Single replacements in a nanobody against a putative sterol carrier protein

The target was a putative sterol carrier protein from Bacillota.

Target sequence: MSARDELQELVEKMNANPQHIASEKDRIYQINLEESGPLQIVFKAGQVQVVEGAAPDAEVTLIMNEKNFSKMLKDKLNTTMAFMTGGLKVEGKMGLALKLQEIVKLYQ

Starting nanobody, numbered sequentially rather than by an antibody scheme: QWQLVESGGGLVQAGGSLRLSCTASGRTSGLYTDGWYRQTAGNEREWVAFINIAGETSYADSVKGRFTISRDNAKNTVYLQMNSLKPEDTAVYYCARSVYDLDEYTVRTYWGQGTPVTVSS

Co-folded model of the target and the binder:
């Protein structure tokens, strides 16, 4: 199962039980997967969707390989340590990456 | 505030060596990492080498064994020693510093201006 497939399953869980995302502000999380290219995790009006490609106005961009993205989707990636060891490259608001991880944790 | 300034690029024959330097003009607060990237026309920047504040390094497979990243903290300078150069190493080389501001929880990447390297066959 690819990391993109894992993301789609998680997004379906979130939209099926939106109690933990209902109050989230509208946001775009730009994810650049080293093997397969850019995608966006878009939170809008209490729902979440995956959009292919780049968002030039995203408040945070996360760059990582698919193995590390799979770990992140399973709440098994230490974001600060991954940044310091080079497994995660970040531009922008790192606090939003931490927020995304907290949301993911609630759907494990 | 502060900036990165690269030097050391130029024209070299295949099999030759160059040493690139990247000097930060001021102090960097917070956690940071340094790296070298390269870019050919029409392509995205390609990561080449990484060094963290503890001195741990990693390299792209295409340059392992030929390139060495190092840092001189007293001179606030990061180096890329490039040996056994091949024509496919021809690119504009950029140094980058990614700074994690722990108070604002923001990472910003600062880039040098780029230094061209041409490796002739």
């Amino acid at each position: 199962m690819s990391a993109r497939d894992e993301l789609q399953e998680l997004v379906e869980k979130m939209n099926a039980n939106p109690q933990h995302i209902a109050s989230e502000k509208d946001r775009i999380y730009q994810i650049n997967l080293e093997e397969s290219g850019p995608l966006q995790i878009v939170f809008k009006a209490g729902q979440v969707q995956v959009v292919e490609g780049a968002a030039p106005d995203a408040e945070v961009t996360l760059i990582m390989n698919e193995k590390n993205f799979s770990k992140m989707l399973k709440d098994k990636l230490n974001t600060t340590m991954a940044f310091m060891t080079g497994g995660l490259k970040v531009e922008g608001k790192m606090g939003l990456a931490l927020k995304l991880q907290e949301i993911v944790k609630l759907y494990q | 505030q502060w900036q990165l300034v690269e030097s050391g690029g130029g024209l070299v024959q295949a099999g030759g060596s160059l040493r690139l330097s990247c000097t930060a003009s001021g102090r960097t607060s917070g956690l940071y990492t340094d790296g070298w990237y390269r870019q050919t026309a029409g392509n995205e920047r390609e990561w080449v080498a990484f060094i963290n504040i503890a001195g741990e390094t990693s390299y792209a497979d295409s340059v392992k064994g030929r390139f060495t990243i190092s840092r001189d903290n007293a001179k606030n300078t990061v180096y890329l020693q490039m040996n056994s150069l091949k024509p496919e190493d021809t690119a504009v080389y950029y140094c980058a510093r990614s700074v994690y501001d722990l108070d604002e929880y923001t990472v910003r990447t600062y880039w040098g201006q780029g230094t061209p390297v041409t490796v002739s066959s």

All structures and outcomes here were computed from models of the binding interface, not measured.

The first trial made the CDR2 replacement I53V in the starting nanobody, where I53 rested against target M84. Variant I53V was predicted to be a poorer binder than the reference, meaning the best design so far, and was dropped. It could not be placed reliably on the target, so its contacts were unknown. Valine is one carbon smaller and may have left the local packing looser.

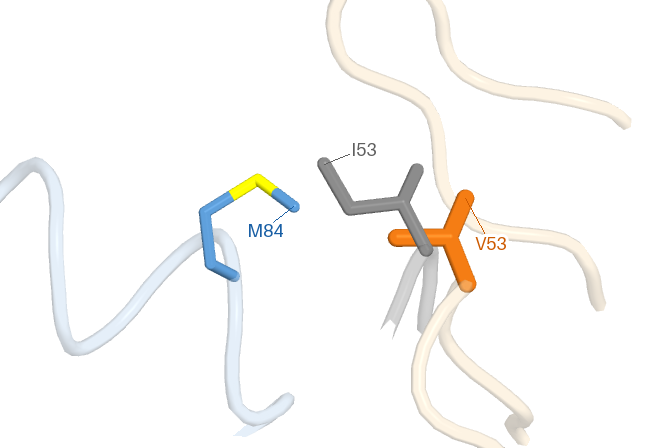
I53V is shown near target M84, with the old side chain in gray, the new one in orange and the target in blue. Here and below, any dashes link polar atoms that lie close in one sampled model; the text follows the consensus of the predictions, so the two can differ.

In CDR1, L31K replaced a leucine that also lay against target M84. When it was introduced into the reference, predicted binding was greatly weakened. No dependable complex emerged, but a charged amine is probably a poor substitute for leucine beside a nonpolar methionine. L31 stayed.

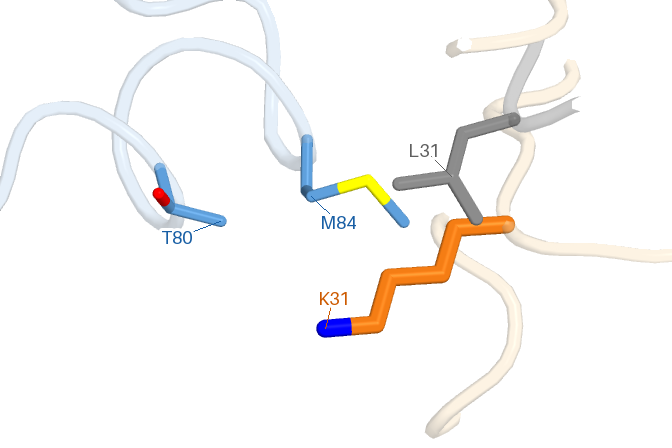
L31K is shown with target T80 and M84.

Y100N changed a CDR3 tyrosine that contacted F83 and M94, both in target helices. Its modelled effect was to reduce binding sharply, and Y100 was kept. The variant's binding geometry was uncertain. A small, polar asparagine presumably could not cover those hydrophobic side chains as an aromatic ring did.

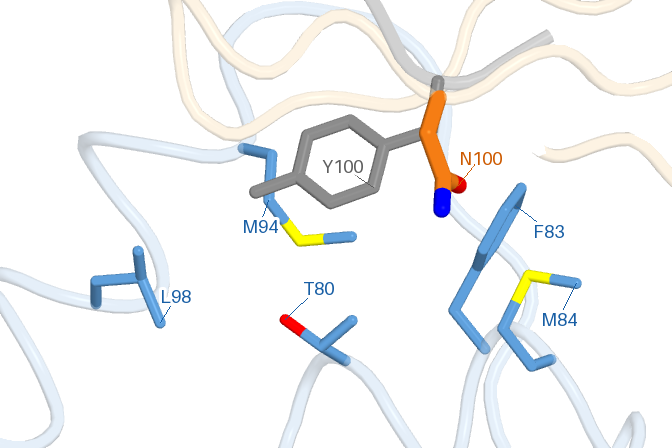
Y100N is laid onto the earlier design's pose, with target T80, F83, M84, M94 and L98.

T106A shortened a CDR3 residue that sat against G92 in a target loop. Compared with the reference, this binder showed a large loss of predicted affinity and was set aside. Its contacts could not be assigned. Glycine offers only backbone to pack against, and alanine may have been too small to cover it.

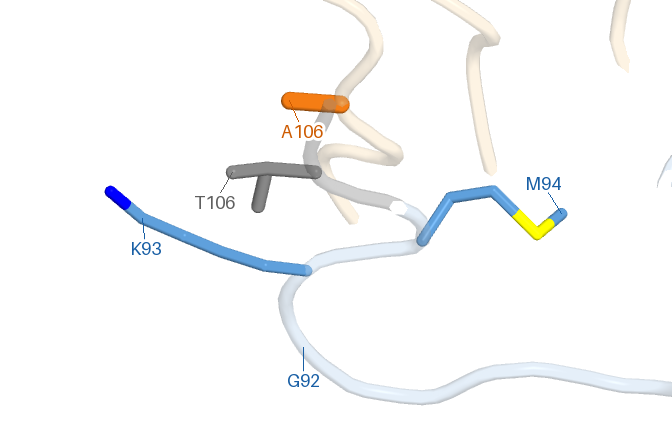
T106A appears beside target G92, K93 and M94.

Y32V replaced a CDR1 tyrosine that only grazed target M84. The variant behaved in the predictions as a binder equivalent to the reference, and was not carried forward. V32 grazed M84 too, while binder F50 picked up a contact with that methionine and binder I53 lost one. The ring at position 32 apparently contributed little.

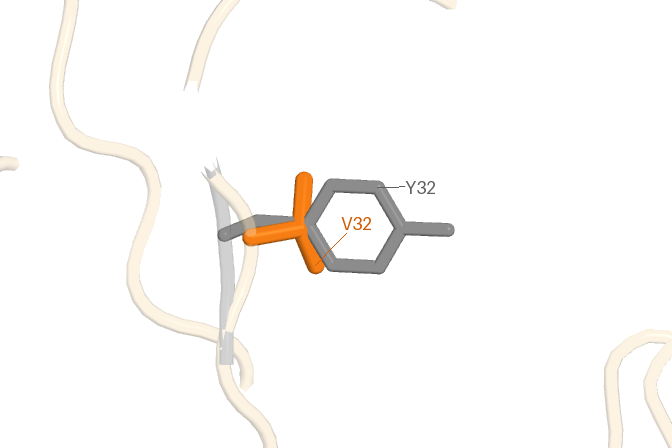
Y32V is shown with no target residue close enough to be drawn.

In CDR2, N52T altered an asparagine that hydrogen-bonded to the backbone of target M84. With this replacement, computed binding was much weaker, so N52 stayed. The model gave no trustworthy arrangement of the two proteins. Threonine can form hydrogen bonds, but its shorter, branched side chain may not have reached the same partner.

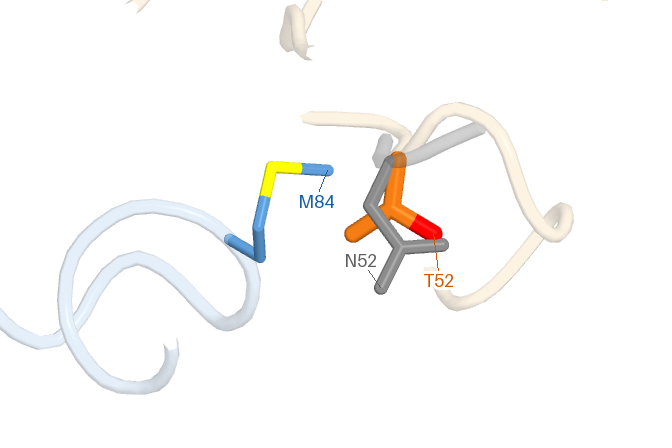
N52T is overlaid on the earlier design's pose beside target M84.

V107L added a carbon to a CDR3 valine that nestled against target F83, V90 and M94 and made a backbone-to-backbone hydrogen bond with target G92. What it did to predicted binding was reduce it severely, and V107 was retained. There was no reliable structure to inspect. Leucine's extra length may have crowded a snug site and pulled the paired backbones apart.

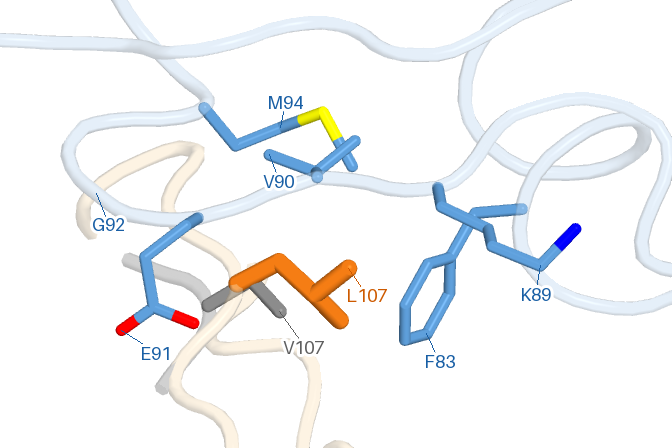
V107L is laid onto the earlier design's pose among target F83, K89, V90, E91, G92 and M94.

R108K exchanged one basic residue for another at a CDR3 position in marginal contact with target E91. Relative to the reference, the lysine variant showed essentially no change in expected affinity, so arginine stayed. K108 made the same faint contact, suggesting that either long, positive side chain could serve.

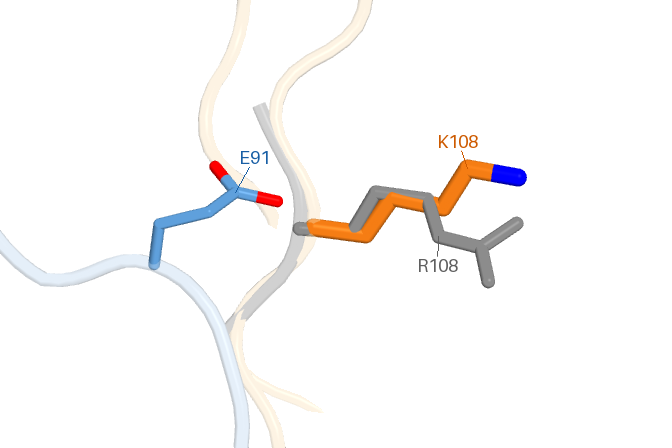
R108K is shown next to target E91.

R108N put a shorter, neutral residue in place of that same arginine at the fringe of target E91. This variant was modelled as a badly compromised binder and was discarded. It had no well-defined placement, and the slight original contact did not explain so large a loss. Since lysine was tolerated, length or positive charge near the glutamate may have mattered.

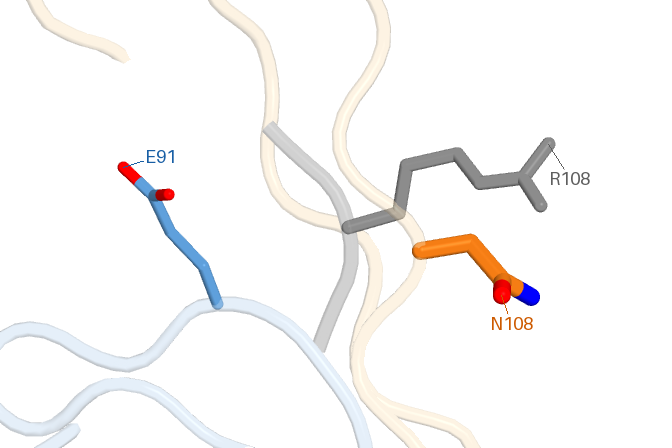
R108N is shown next to target E91.

Y105R changed a CDR3 tyrosine that lay against target G95 and whose backbone hydrogen-bonded to the backbones of target M94 and G95. Once arginine was introduced, predicted binding fell steeply, leaving the reference unchanged. The new contacts were unresolved. A flexible, charged side chain may have been ill suited to packing on this helix.

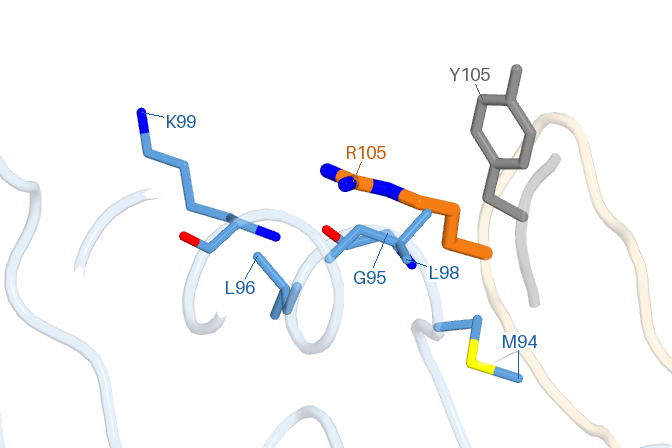
Y105R is overlaid on the earlier design's pose, with target M94, G95, L96, L98 and K99.

Y105W instead enlarged the ring that sat on target G95. The computed effect was a large reduction in binding, and tryptophan was not kept. The complex was too uncertain to interpret, though the bulky indole may have obstructed the close approach needed for the backbone hydrogen bonds.

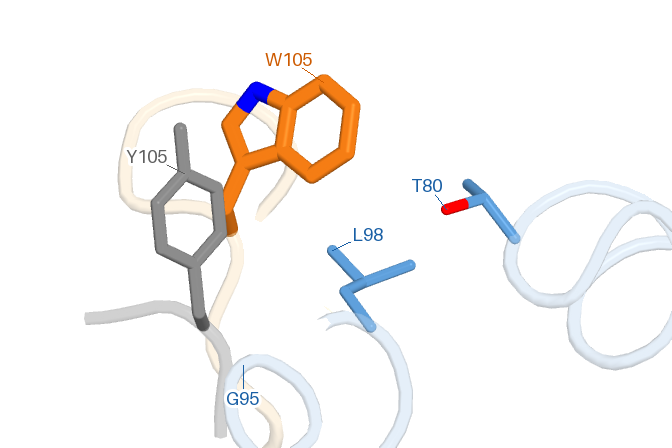
Y105W appears with target T80, G95 and L98.

Y105I swapped the same ring over target G95 for an aliphatic side chain. Against the reference, this binder suffered a heavy loss of predicted affinity and was also dropped. No convincing bound arrangement was found. Isoleucine branches right beside the backbone, which might have disturbed the pairing with target M94 and G95.

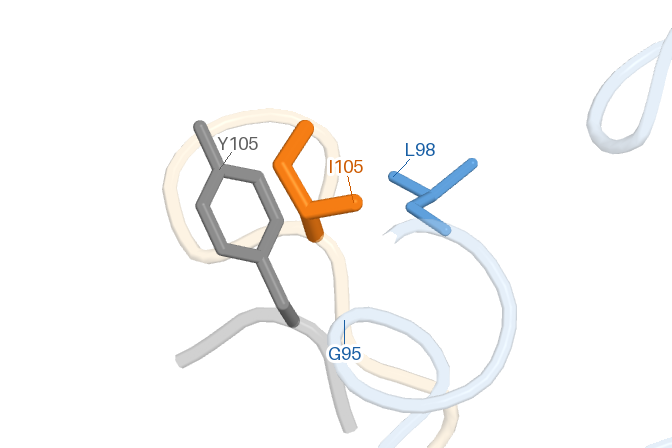
Y105I appears with target G95 and L98.

T109S removed a methyl group from a CDR3 threonine that hydrogen-bonded to target E91 through both backbone and side chain. Variant T109S was predicted to be a far poorer binder, so T109 stayed. Its position on the target was unclear. Because serine retains a hydroxyl, the methyl may have been needed to orient that group or steady the local backbone.

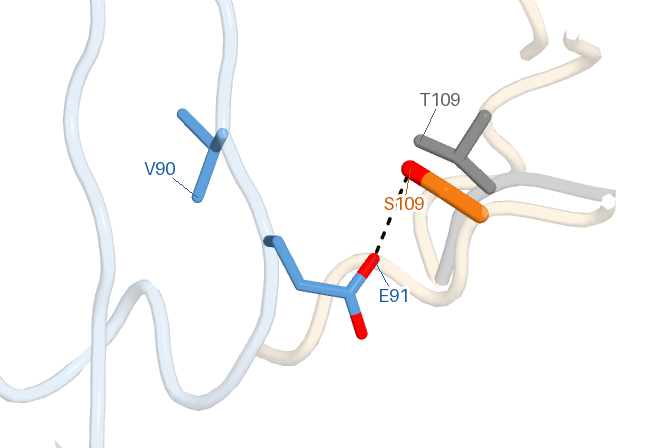
T109S is shown with target V90 and E91.

T106Y put an aromatic ring where the binder's threonine met target G92. When it was introduced, modelled binding improved, and this variant became the reference. Y106 kept the G92 contact and also reached target K93. A tyrosine ring can lie along the hydrocarbon part of a lysine, and a benefit from covering more of this loop would also fit the loss with alanine.

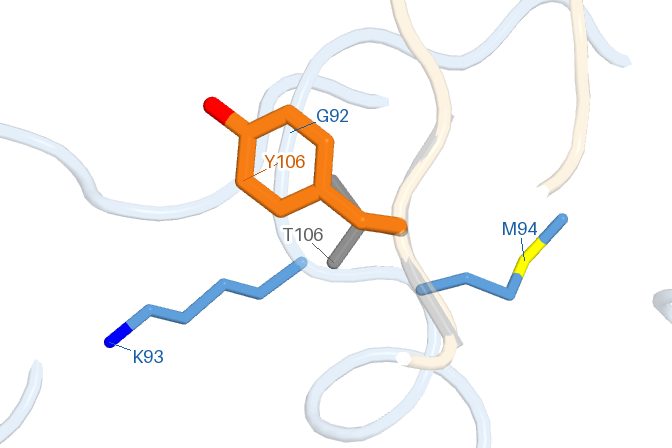
T106Y appears beside target G92, K93 and M94.

With Y106 in place, T33L enlarged a CDR1 threonine that touched target F83 and M84 in the new reference. Its predicted effect was to cut binding drastically, and T33 was kept. No firm contacts could be read from the model. Leucine suits such nonpolar neighbours chemically, so lack of room was a plausible cause.

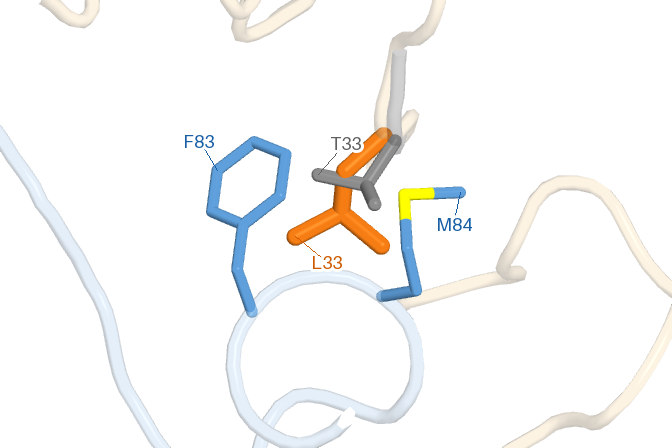
T33L is laid onto the earlier design's pose beside target F83 and M84.

N52V placed a nonpolar side chain where the binder's asparagine bonded to the backbone of target M84. In comparison to the reference, the variant showed much lower computed affinity and was rejected. Its mode of binding was uncertain, but a valine side chain cannot form that hydrogen bond, which probably contributed.

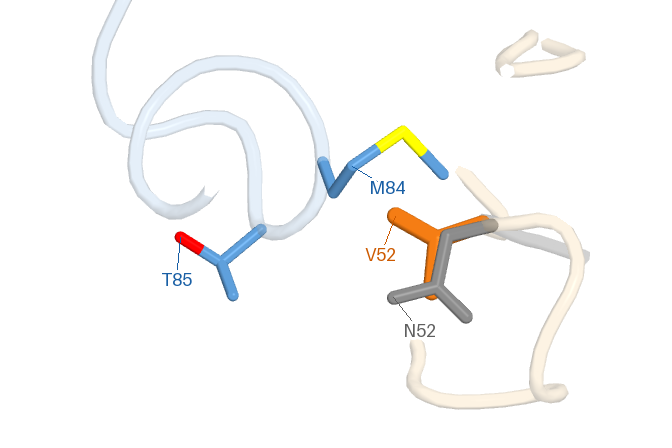
N52V is overlaid on the earlier design's pose, with target M84 and T85.

N52T was then tried in the Y106 background, again replacing the amide that bonded to target M84. It behaved as a severely compromised binder in the prediction, and N52 remained. The bound geometry was again undetermined. Taken together, the threonine and valine results suggested that this site needed the reach and shape of asparagine as well as polarity.

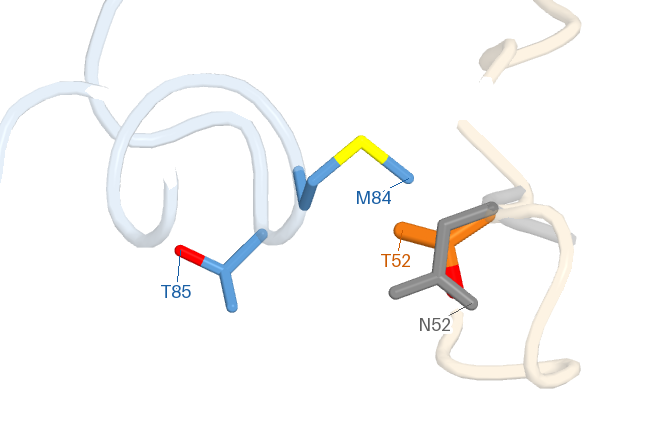
N52T is overlaid on the earlier design's pose, with target M84 and T85.

Y105L replaced the binder tyrosine that covered target G95 and paired its backbone with target M94 and G95. With leucine introduced, predicted binding improved greatly, and the reference now carried both Y105L and T106Y. L105 made the same contacts as the tyrosine, so these alone did not explain the gain. Leucine may have fitted the helix better because it is uncharged, smaller than the aromatics and branched farther from the backbone than isoleucine. However, arginine, tryptophan and isoleucine were all tested beside T106, so the neighbouring Y106 could also have mattered.

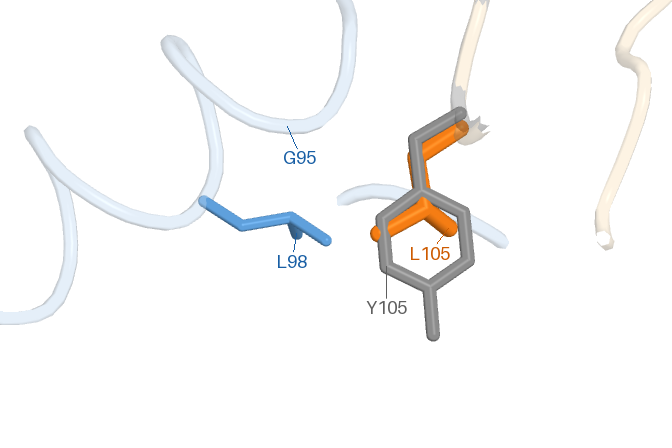
Y105L appears with target G95 and L98.

E56I replaced a CDR2 glutamate that only brushed target T85. Its effect relative to the reference was to improve computed binding, and it was carried forward. I56 still made only a glancing contact with T85, and binder I53 lost its packing against target M84. The contacts did not account for the gain, although removing a charge at the edge of the interface may have helped.

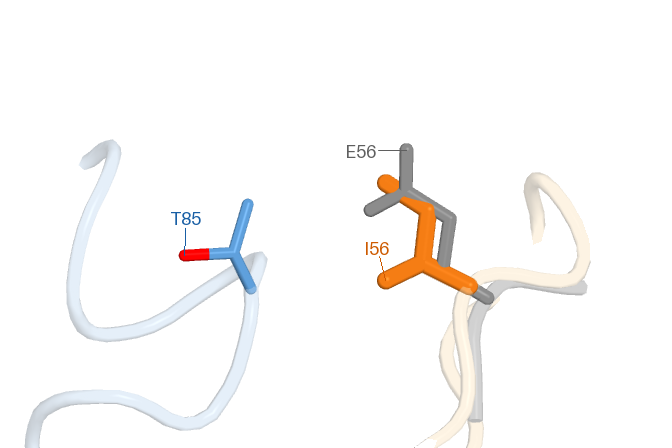
E56I is shown near target T85.

The best design overall carried E56I, Y105L and T106Y. It was predicted to bind far better than the starting nanobody, and its interface was modelled with confidence.

Final sequence: QWQLVESGGGLVQAGGSLRLSCTASGRTSGLYTDGWYRQTAGNEREWVAFINIAGITSYADSVKGRFTISRDNAKNTVYLQMNSLKPEDTAVYYCARSVYDLDELYVRTYWGQGTPVTVSS

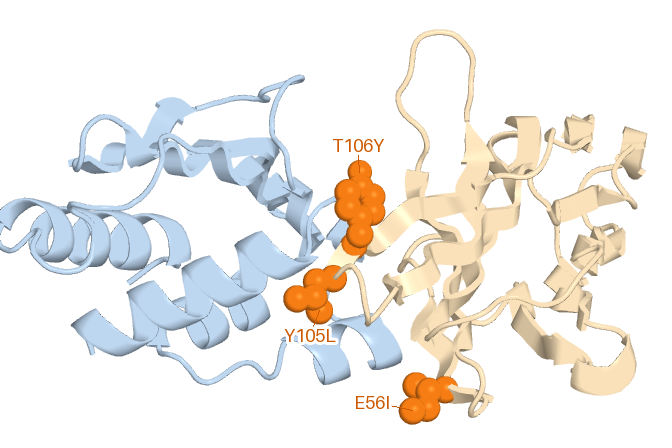
The whole final complex is shown with the target in pale blue, the binder in pale orange and the side chains that differ from the start as orange spheres.

The predictions favored a binder whose CDR3 paired its backbone with target G92, M94 and G95 while covering the nonpolar surface nearby. In the final model, the aromatic Y100 lay against target T80, F83 and M94, and the compact V107 fitted against target F83, V90 and M94. Leucine did best at binder position 105, where it ended up touching target G95 and L98, and tyrosine did best at 106, over target G92 and K93. Near target E91, the binder fared best with arginine or lysine at 108 and a hydrogen-bonding threonine at 109.

Around target M84, the predictions favored a nonpolar leucine at binder position 31, a small threonine at 33 and asparagine at 52 for its bond to the target backbone. Isoleucine was preferred to glutamate at 56 and to valine at 53, even though direct packing by I53 appeared dispensable. Binder W47 on target K89, F50 on target T85 and G86, and S98 on target F83 completed the interface but were never varied.

The changes to avoid, by these predictions, were lysine at binder position 31, leucine at 33 or 107, short branched residues at 52, and the smaller side chains tried at 100, 106, 108 and 109. Arginine, tryptophan and isoleucine were disfavored at 105, at least beside T106. Chemical similarity was little protection on this surface, since adding one carbon at 107 or removing one at 109 was enough for a large predicted loss.